A nanobody against a Clostridium tetratricopeptide repeat protein

The binder covers a largely helical surface of this Clostridium tetratricopeptide repeat protein, where hydrophobic side chains lie among charged and polar ones. All structures and binding effects here come from computation rather than measurement.

Target: MFEIIERDLEDILKEKIKSCNFAIENIDSLESIKHMDKVYLSRAQFRLTLIKEFNYDDTYEEVLKDVEEALKINPNNLNGQKLKVEVEELLKNS

Starting nanobody: QVQLQESGGGLVQAGGSLRLSCAASGSSISDALAGWYRQAPGKQREFVAISGKFYEIYAGSVKGRFTISRDNAKNTVYLQMNSLEPEDTAVYYCNVIISKKDYWGQGTQVTVSA

The two are predicted to dock like this:
Amino acid sequence: MFEIIERDLEDILKEKIKSCNFAIENIDSLESIKHMDKVYLSRAQFRLTLIKEFNYDDTYEEVLKDVEEALKINPNNLNGQKLKVEVEELLKNS
Amino acid sequence: QVQLQESGGGLVQAGGSLRLSCAASGSSISDALAGWYRQAPGKQREFVAISGKFYEIYAGSVKGRFTISRDNAKNTVYLQMNSLEPEDTAVYYCNVIISKKDYWGQGTQVTVSA
Repeated sequence: MFEIIERDLEDILKEKIKSCNFAIENIDSLESIKHMDKVYLSRAQFRLTLIKEFNYDDTYEEVLKDVEEALKINPNNLNGQKLKVEVEELLKNS
Repeated sequence: QVQLQESGGGLVQAGGSLRLSCAASGSSISDALAGWYRQAPGKQREFVAISGKFYEIYAGSVKGRFTISRDNAKNTVYLQMNSLEPEDTAVYYCNVIISKKDYWGQGTQVTVSA
């Protein structure tokens, strides 16, 4: 059994984003997009956290694109709807 | 000026449960990242769980057994620890990130006996 030592939240978020990237890049192989709204939304949330709390150079436009992909797949995703409003405000004020 | 006060640690037998609390003062945690790390003797500090506004992340070793939650009205984050094993023995530290700054509690000891 392997014990993984996780050092801090920044590294965890980066690894989670890599997992999201893999799923998105292989979406055609998965044969189902039923949960892909959650993958896009997760990537958006993790990216937003890195920008806001860890000074990453990703843009709010990139985050918004992920949110919009999630809502395209599932327009009724409540967290996606809320996150869209938040990111649009950040863009307006940036 | 932000202060974190952990509580709820103690001695418990394997298979038991504990609930840790972390009460924050000096700033609201409503929009903060709040969570838990732990450090066993002779080991590096390791991630346990974090709660963001719209997500929760758990270390693989605790997923399914531990649940993070928060009560924004009490400005408090919780860690419900079920099915405890001796390997969960550690000092548990509350961590809060507000406006790019890390805040840490002083830790609460959790000891799980066989």

Residues are numbered sequentially along each chain, without an antibody numbering scheme. Every swap is in the binder. Each variant is built on and compared with the template, the best design so far, which stays unchanged unless a replacement is named.

What happens with F54→G/Y55→D in CDR2?

Prediction: Predicted affinity falls sharply, and no reliable pose emerges. In the template, binder F54 packs against target Q45, K82 and L83, while binder Y55 lies against target L13, Q45 and F46 and hydrogen-bonds to target T49. Removing both rings probably empties much of this contact area.

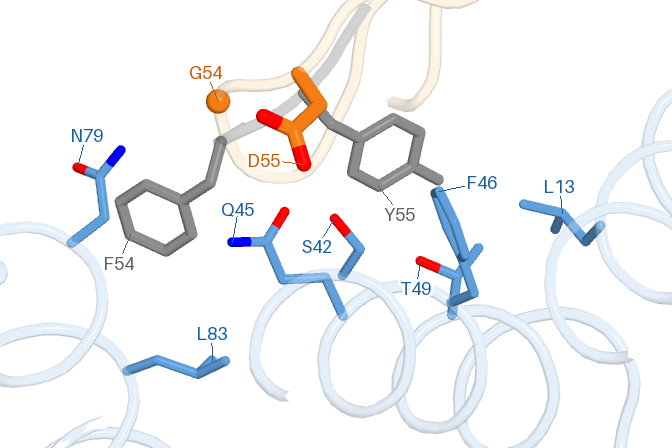
F54→G/Y55→D laid onto the template's pose near target Q45, F46 and L83, with old side chains gray, new ones orange and target residues blue. Here and below, any dashes link polar atoms that lie close in one sampled model; a bond that most other predictions lack is treated as absent in the text.

How does Y55→F fare on its own?

Prediction: It is a poorer predicted binder, with an uncertain pose. Phenylalanine keeps the ring but lacks the hydroxyl that bonds to target T49, which suggests that an aromatic ring here benefits from that polar anchor.

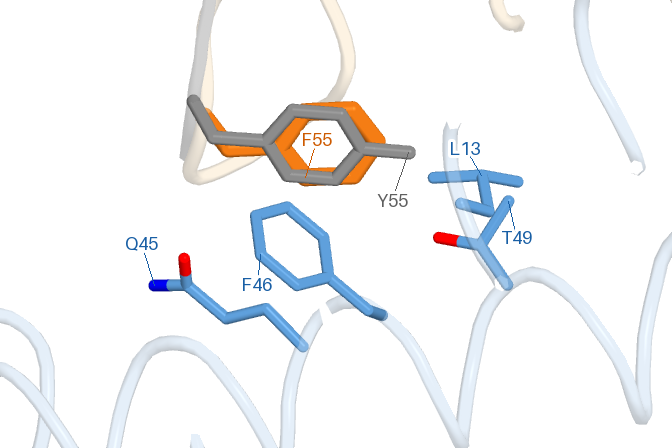
Y55→F with target L13, Q45, F46 and T49.

What about Y55→I/S99→T, in CDR2 and CDR3?

Prediction: Predicted affinity is about the same. Isoleucine still packs against target Q45 and F46 but loses target L13 and T49, and binder I57 leaves target I12. Residue 99 only grazes target E53 either way. The contacts do not explain why these losses are tolerated.

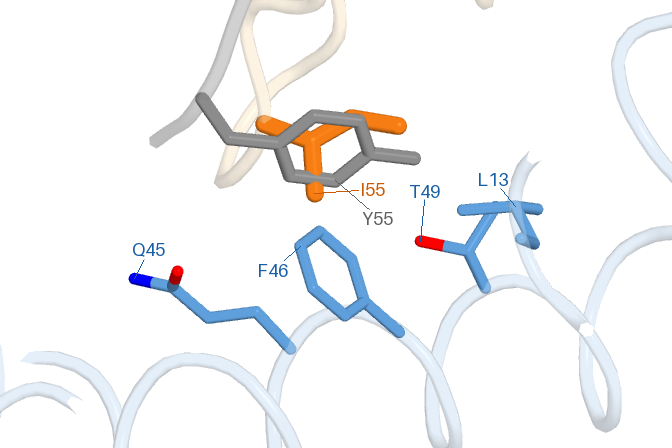
Y55→I with target L13, Q45, F46 and T49.

What follows from D31→N/F54→E, in CDR1 and CDR2?

Prediction: This is a much poorer predicted binder that cannot be placed with confidence. Binder D31 has no lasting target contact, so the likelier cause is the glutamate, which replaces a ring packed on target L83 with a negative charge near target E86.

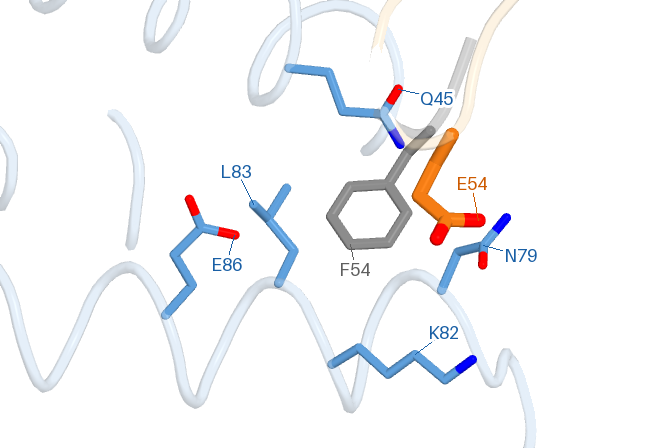
F54→E laid onto the template's pose near target Q45, K82, L83 and E86.

What does K100→R do in CDR3?

Prediction: Predicted affinity holds steady. Arginine keeps lysine's packing and hydrogen bonds with target E53 and N55, and adds hydrogen bonds to the backbone of target I51 and K52. The extra bonds bring no evident gain, so either long, basic side chain seems to serve.

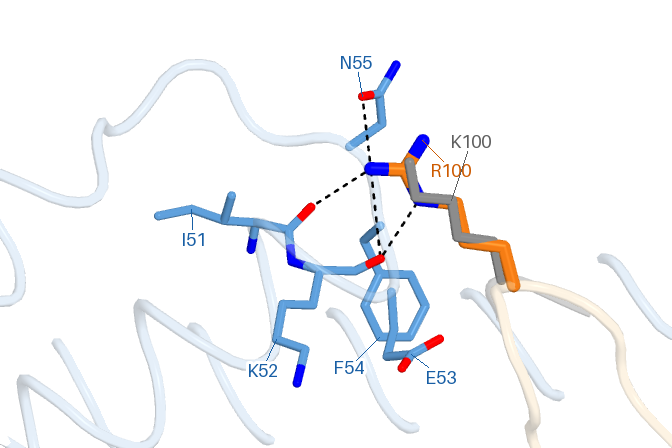
K100→R with target I51, K52, E53 and N55.

And K101→Q/D102→Q, further along CDR3?

Prediction: The variant is on a par with the template in predicted affinity. Neither position holds a steady target contact before or after, which probably explains the indifference. Binder F54 loses its packing on target K82 without apparent cost.

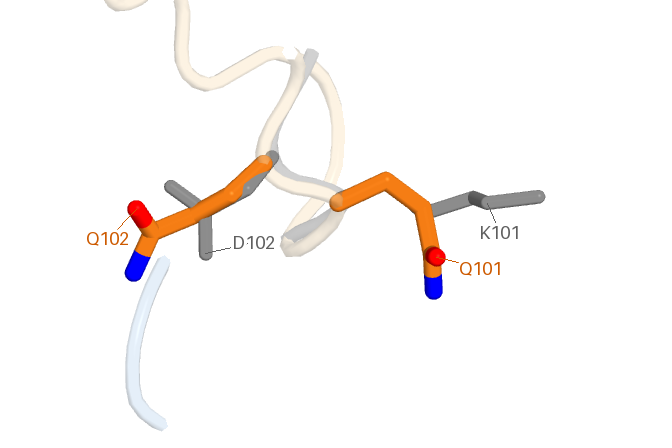
K101→Q/D102→Q, with no target residue close enough to be drawn.

How does the design respond to S30→E/S99→G, in CDR1 and CDR3?

Prediction: Predicted affinity falls, and the pose becomes unreliable. Binder S30 has no steady contact and S99 merely brushes target E53, so the contacts offer little explanation. Glycine may loosen the loop, or the added negative charge may suit this acidic target poorly.

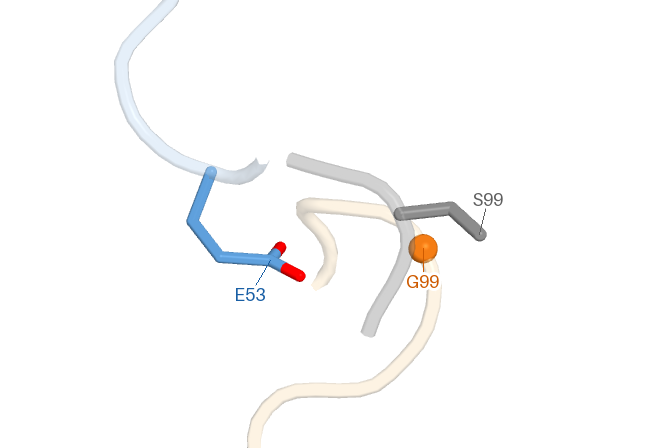
S99→G with target E53.

What is the effect of F54→Y/D102→V?

Prediction: The result is a better predicted binder and becomes the template. Tyrosine preserves the packing on target Q45, K82 and L83. Valine packs against target E6, where aspartate made no steady contact, and framework Y37 of the binder gains target L9. Either swap, or both, could be responsible.

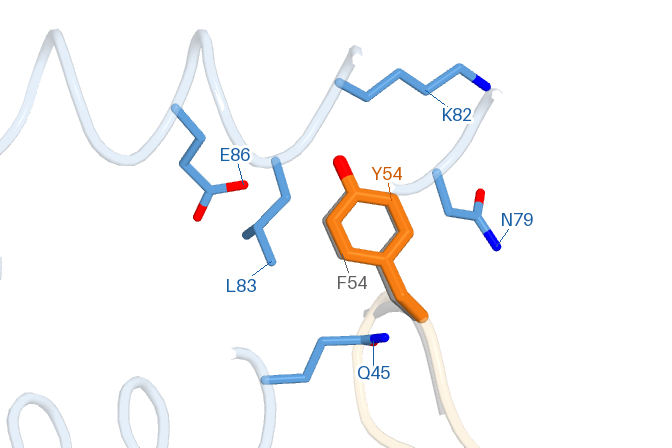
F54→Y with target Q45, K82, L83 and E86.

How does Y55→Q compare?

Prediction: Predicted affinity falls steeply, with no dependable pose. Glutamine can form hydrogen bonds, but it is probably a weak substitute for a hydrophobic side chain against target L13 and F46.

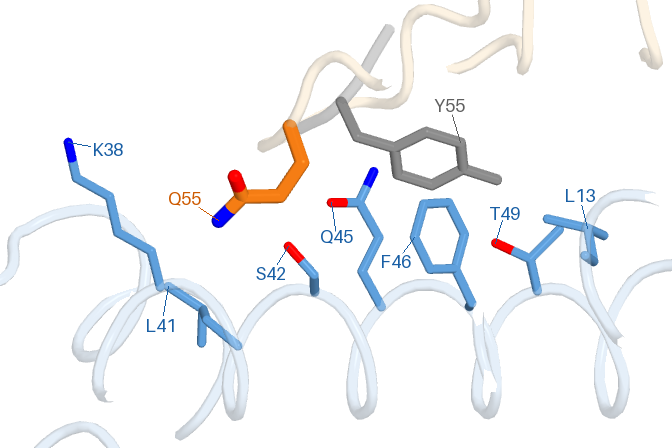
Y55→Q with target L13, Q45, F46 and T49.

What happens with V102→R?

Prediction: Predicted affinity rises, and arginine is carried forward. Packing on target E6 gives way to a salt bridge with target D8. Binder Y37 trades target L9 for a hydrogen bond to D8, framework R45 shifts from target I5 to E3, and binder L33 gains target E53, while binder Y54 loses target K82. A positive charge plausibly complements this acidic N-terminal stretch.

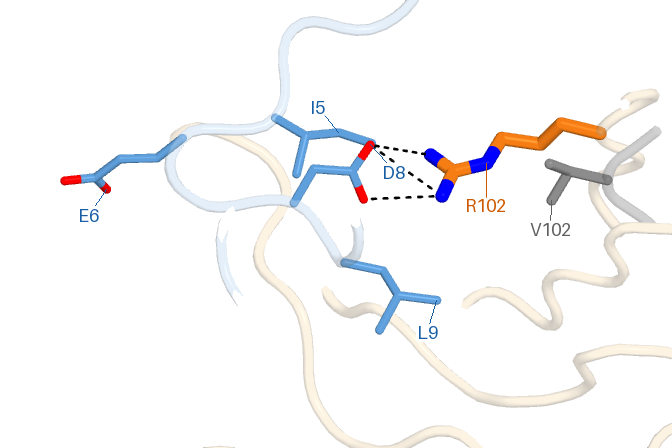
V102→R with target I5, E6, D8 and L9.

What comes of Y54→R?

Prediction: This variant is a poorer predicted binder. The template's tyrosine packs on target Q45 and L83 and hydrogen-bonds to target E86. Arginine keeps Q45 and forms a salt bridge with E86 but gives up L83. Binder R45 and I97 also lose packing on target E3 and F54, respectively. Charge pairing apparently cannot replace the ring's fit.

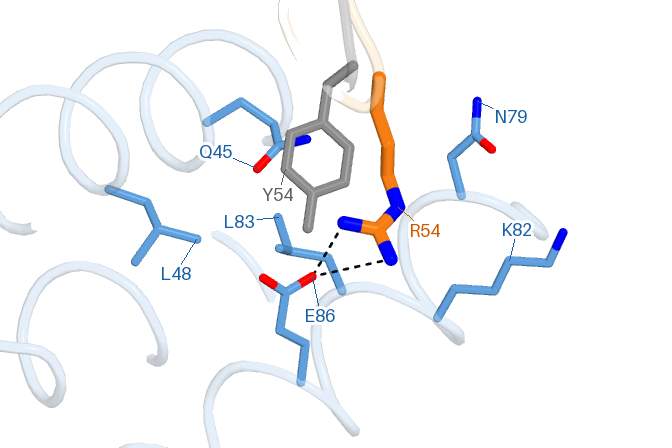
Y54→R with target Q45, L83 and E86.

What does I57→D do in CDR2?

Prediction: Predicted affinity falls. Aspartate keeps the packing on target K16 and adds a salt bridge to it, but contacts shift elsewhere, and binder Y37 loses its hydrogen bond to target D8. A charge may be costly so near the hydrophobic target I12 and L13.

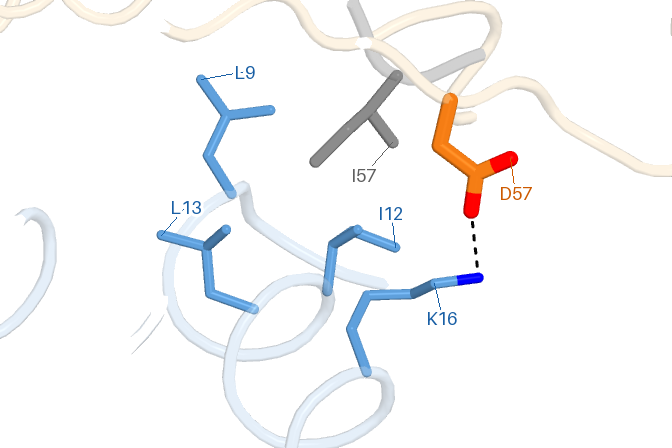
I57→D with target I12, L13 and K16.

How does G52→A/I98→Q fare, in CDR2 and CDR3?

Prediction: It is a better predicted binder, and both swaps enter the template. The contacts do not show why: binder residue 52 has no steady target partner, and residue 98 only skims target E53, before and after. An effect on loop shape is possible.

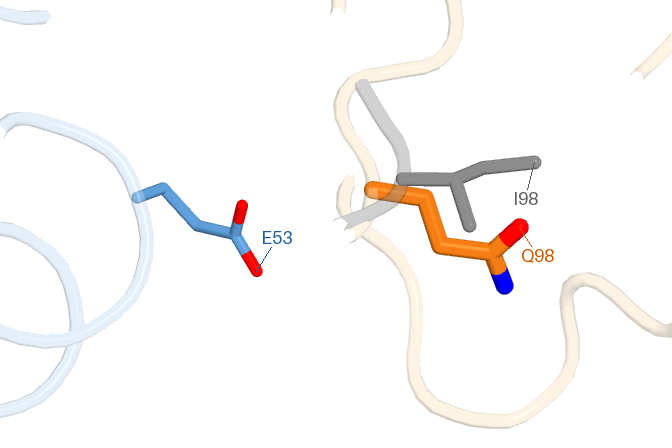
I98→Q with target E53.

What about I50→Y/Y54→N, both in CDR2?

Prediction: Predicted affinity falls. Tyrosine at 50 packs on target L9 as isoleucine does. Asparagine at 54 hardly reaches target Q45, L83 or E86, and binder K53 loses its salt bridge to E86. The missing ring is the likelier cause, though the swaps are not separated.

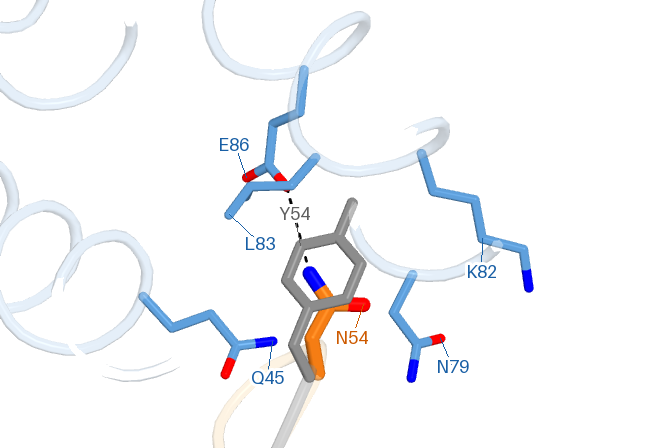
Y54→N with target Q45, K82, L83 and E86.

What is the effect of I97→V in CDR3?

Prediction: Predicted affinity is essentially unchanged, so isoleucine stays. The shorter valine keeps target E53 but loses target F54, and binder R45 drops its backbone hydrogen bond with target I4. Binder L33 now packs against target F54, perhaps compensating.

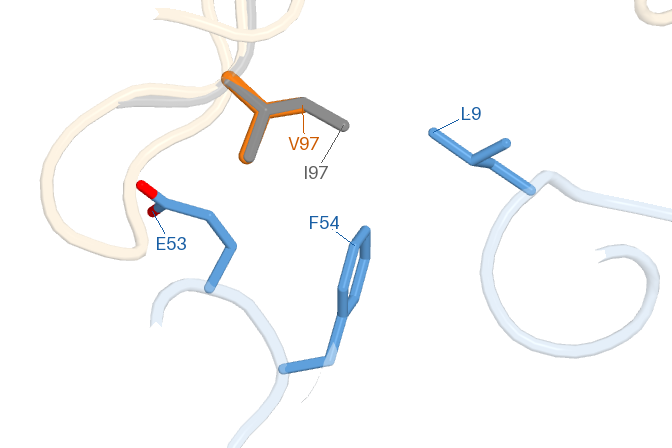
I97→V with target L9, E53 and F54.

What follows from K100→Q/R102→E?

Prediction: The pair makes a poorer predicted binder. Glutamine retains the backbone hydrogen bond and packing with target E53 and hydrogen-bonds to target K52 and N55. Glutamate loses the salt bridge to target D8 and finds no steady partner, while binder Y37 also lets go of D8. Charge reversal beside an acidic loop is the probable cause.

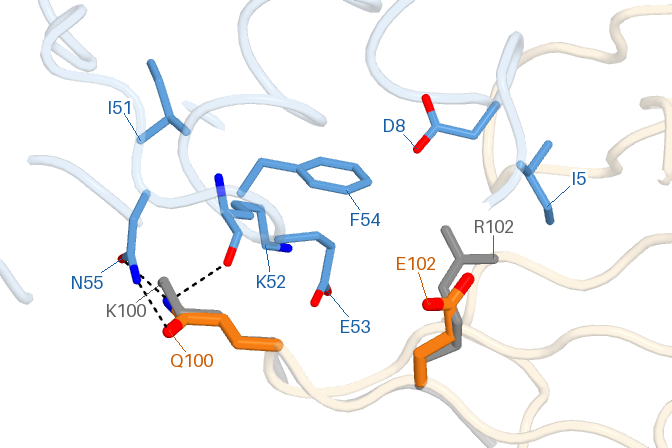
K100→Q/R102→E with target D8, K52, E53 and N55.

How does I50→R/Y55→F compare?

Prediction: Predicted affinity falls by a large margin. Arginine still packs on target L9, but brings a charge to a hydrophobic spot. Phenylalanine keeps the ring contacts without the hydrogen bond to target T49, a swap already unfavorable alone. Binder R45 also loses its hold on target E3 and I4.

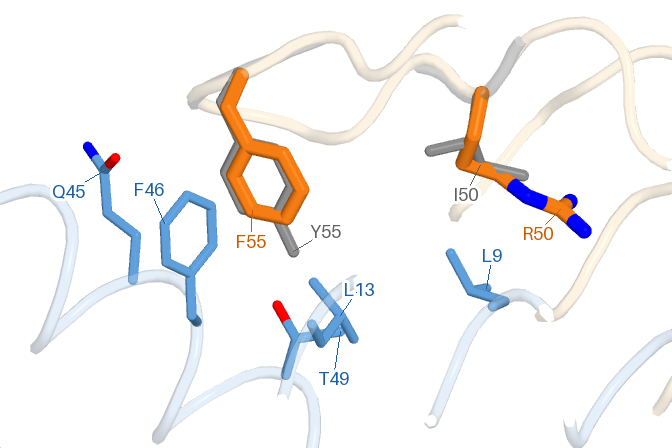
I50→R/Y55→F with target L9, L13, F46 and T49.

What happens with Y54→F/Y55→I?

Prediction: This is a far poorer predicted binder. Phenylalanine keeps its packing but cannot hydrogen-bond to target E86, and isoleucine loses target L13 and T49. Since Y55→I was tolerated earlier beside binder F54 and T99, its cost may depend on the rest of the design.

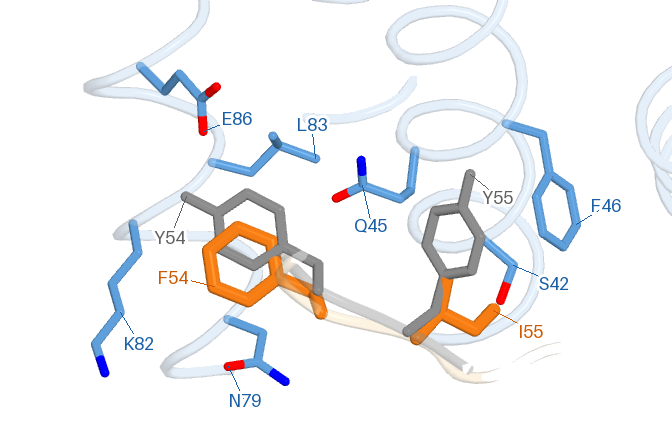
Y54→F/Y55→I with target Q45, F46, L83 and E86.

And Y54→F/R102→T?

Prediction: Predicted affinity falls. The ring at 54 stays packed but loses its hydrogen bond to target E86. Threonine packs on and hydrogen-bonds to target E6 instead of pairing with D8, and binder Y37 and R45 lose target D8 and E3, respectively. Both swaps may contribute.

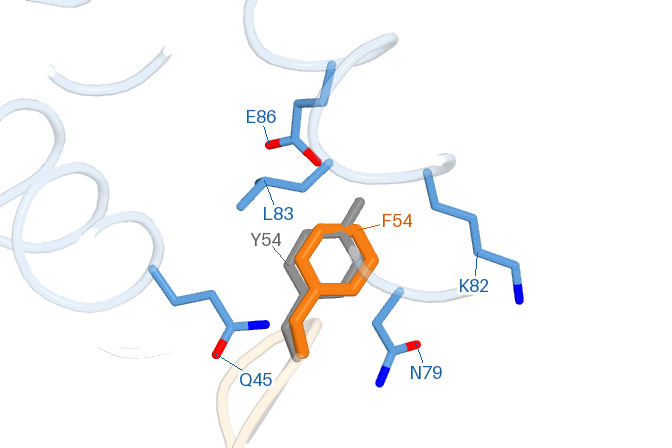
Y54→F with target Q45, K82, L83 and E86.

The best design overall carries G52→A/F54→Y/I98→Q/D102→R relative to the start. It is a far better predicted binder, with a confidently modelled interface.

Final nanobody: QVQLQESGGGLVQAGGSLRLSCAASGSSISDALAGWYRQAPGKQREFVAISAKYYEIYAGSVKGRFTISRDNAKNTVYLQMNSLEPEDTAVYYCNVIQSKKRYWGQGTQVTVSA

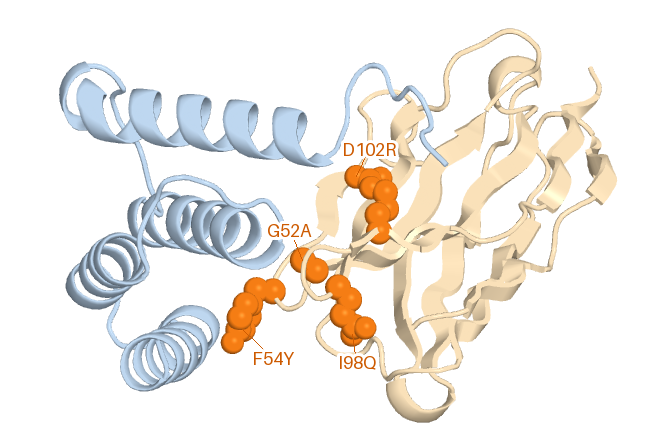
The final complex, with the target pale blue, the binder pale orange and side chains that differ from the start as orange spheres.

Against this target, the predictions favor tyrosines at binder positions 54 and 55. The first covers target Q45, K82 and L83 and hydrogen-bonds to E86, which also pairs with binder K53. The second covers target L13, Q45 and F46 and hydrogen-bonds to T49. Variants with small, charged or amide side chains at either position all fare worse.

The target's acidic N-terminal stretch favors positive charge, with binder R102 pairing with target D8 and binder R45 with target E3. Binder Y37 and W104 add packing on target I5. Binder position 100 accepts lysine or arginine against target E53 and N55, and position 97 accepts isoleucine or valine. Isoleucines at binder 50 and 57 are best kept, and A52 with Q98 is favored as a pair, for unclear reasons.

The predictions argue against glutamate at binder 102 and against trading a hydrophobic side chain at 54 or 57 for a salt bridge, since a new charge pair alone does not ensure higher predicted affinity.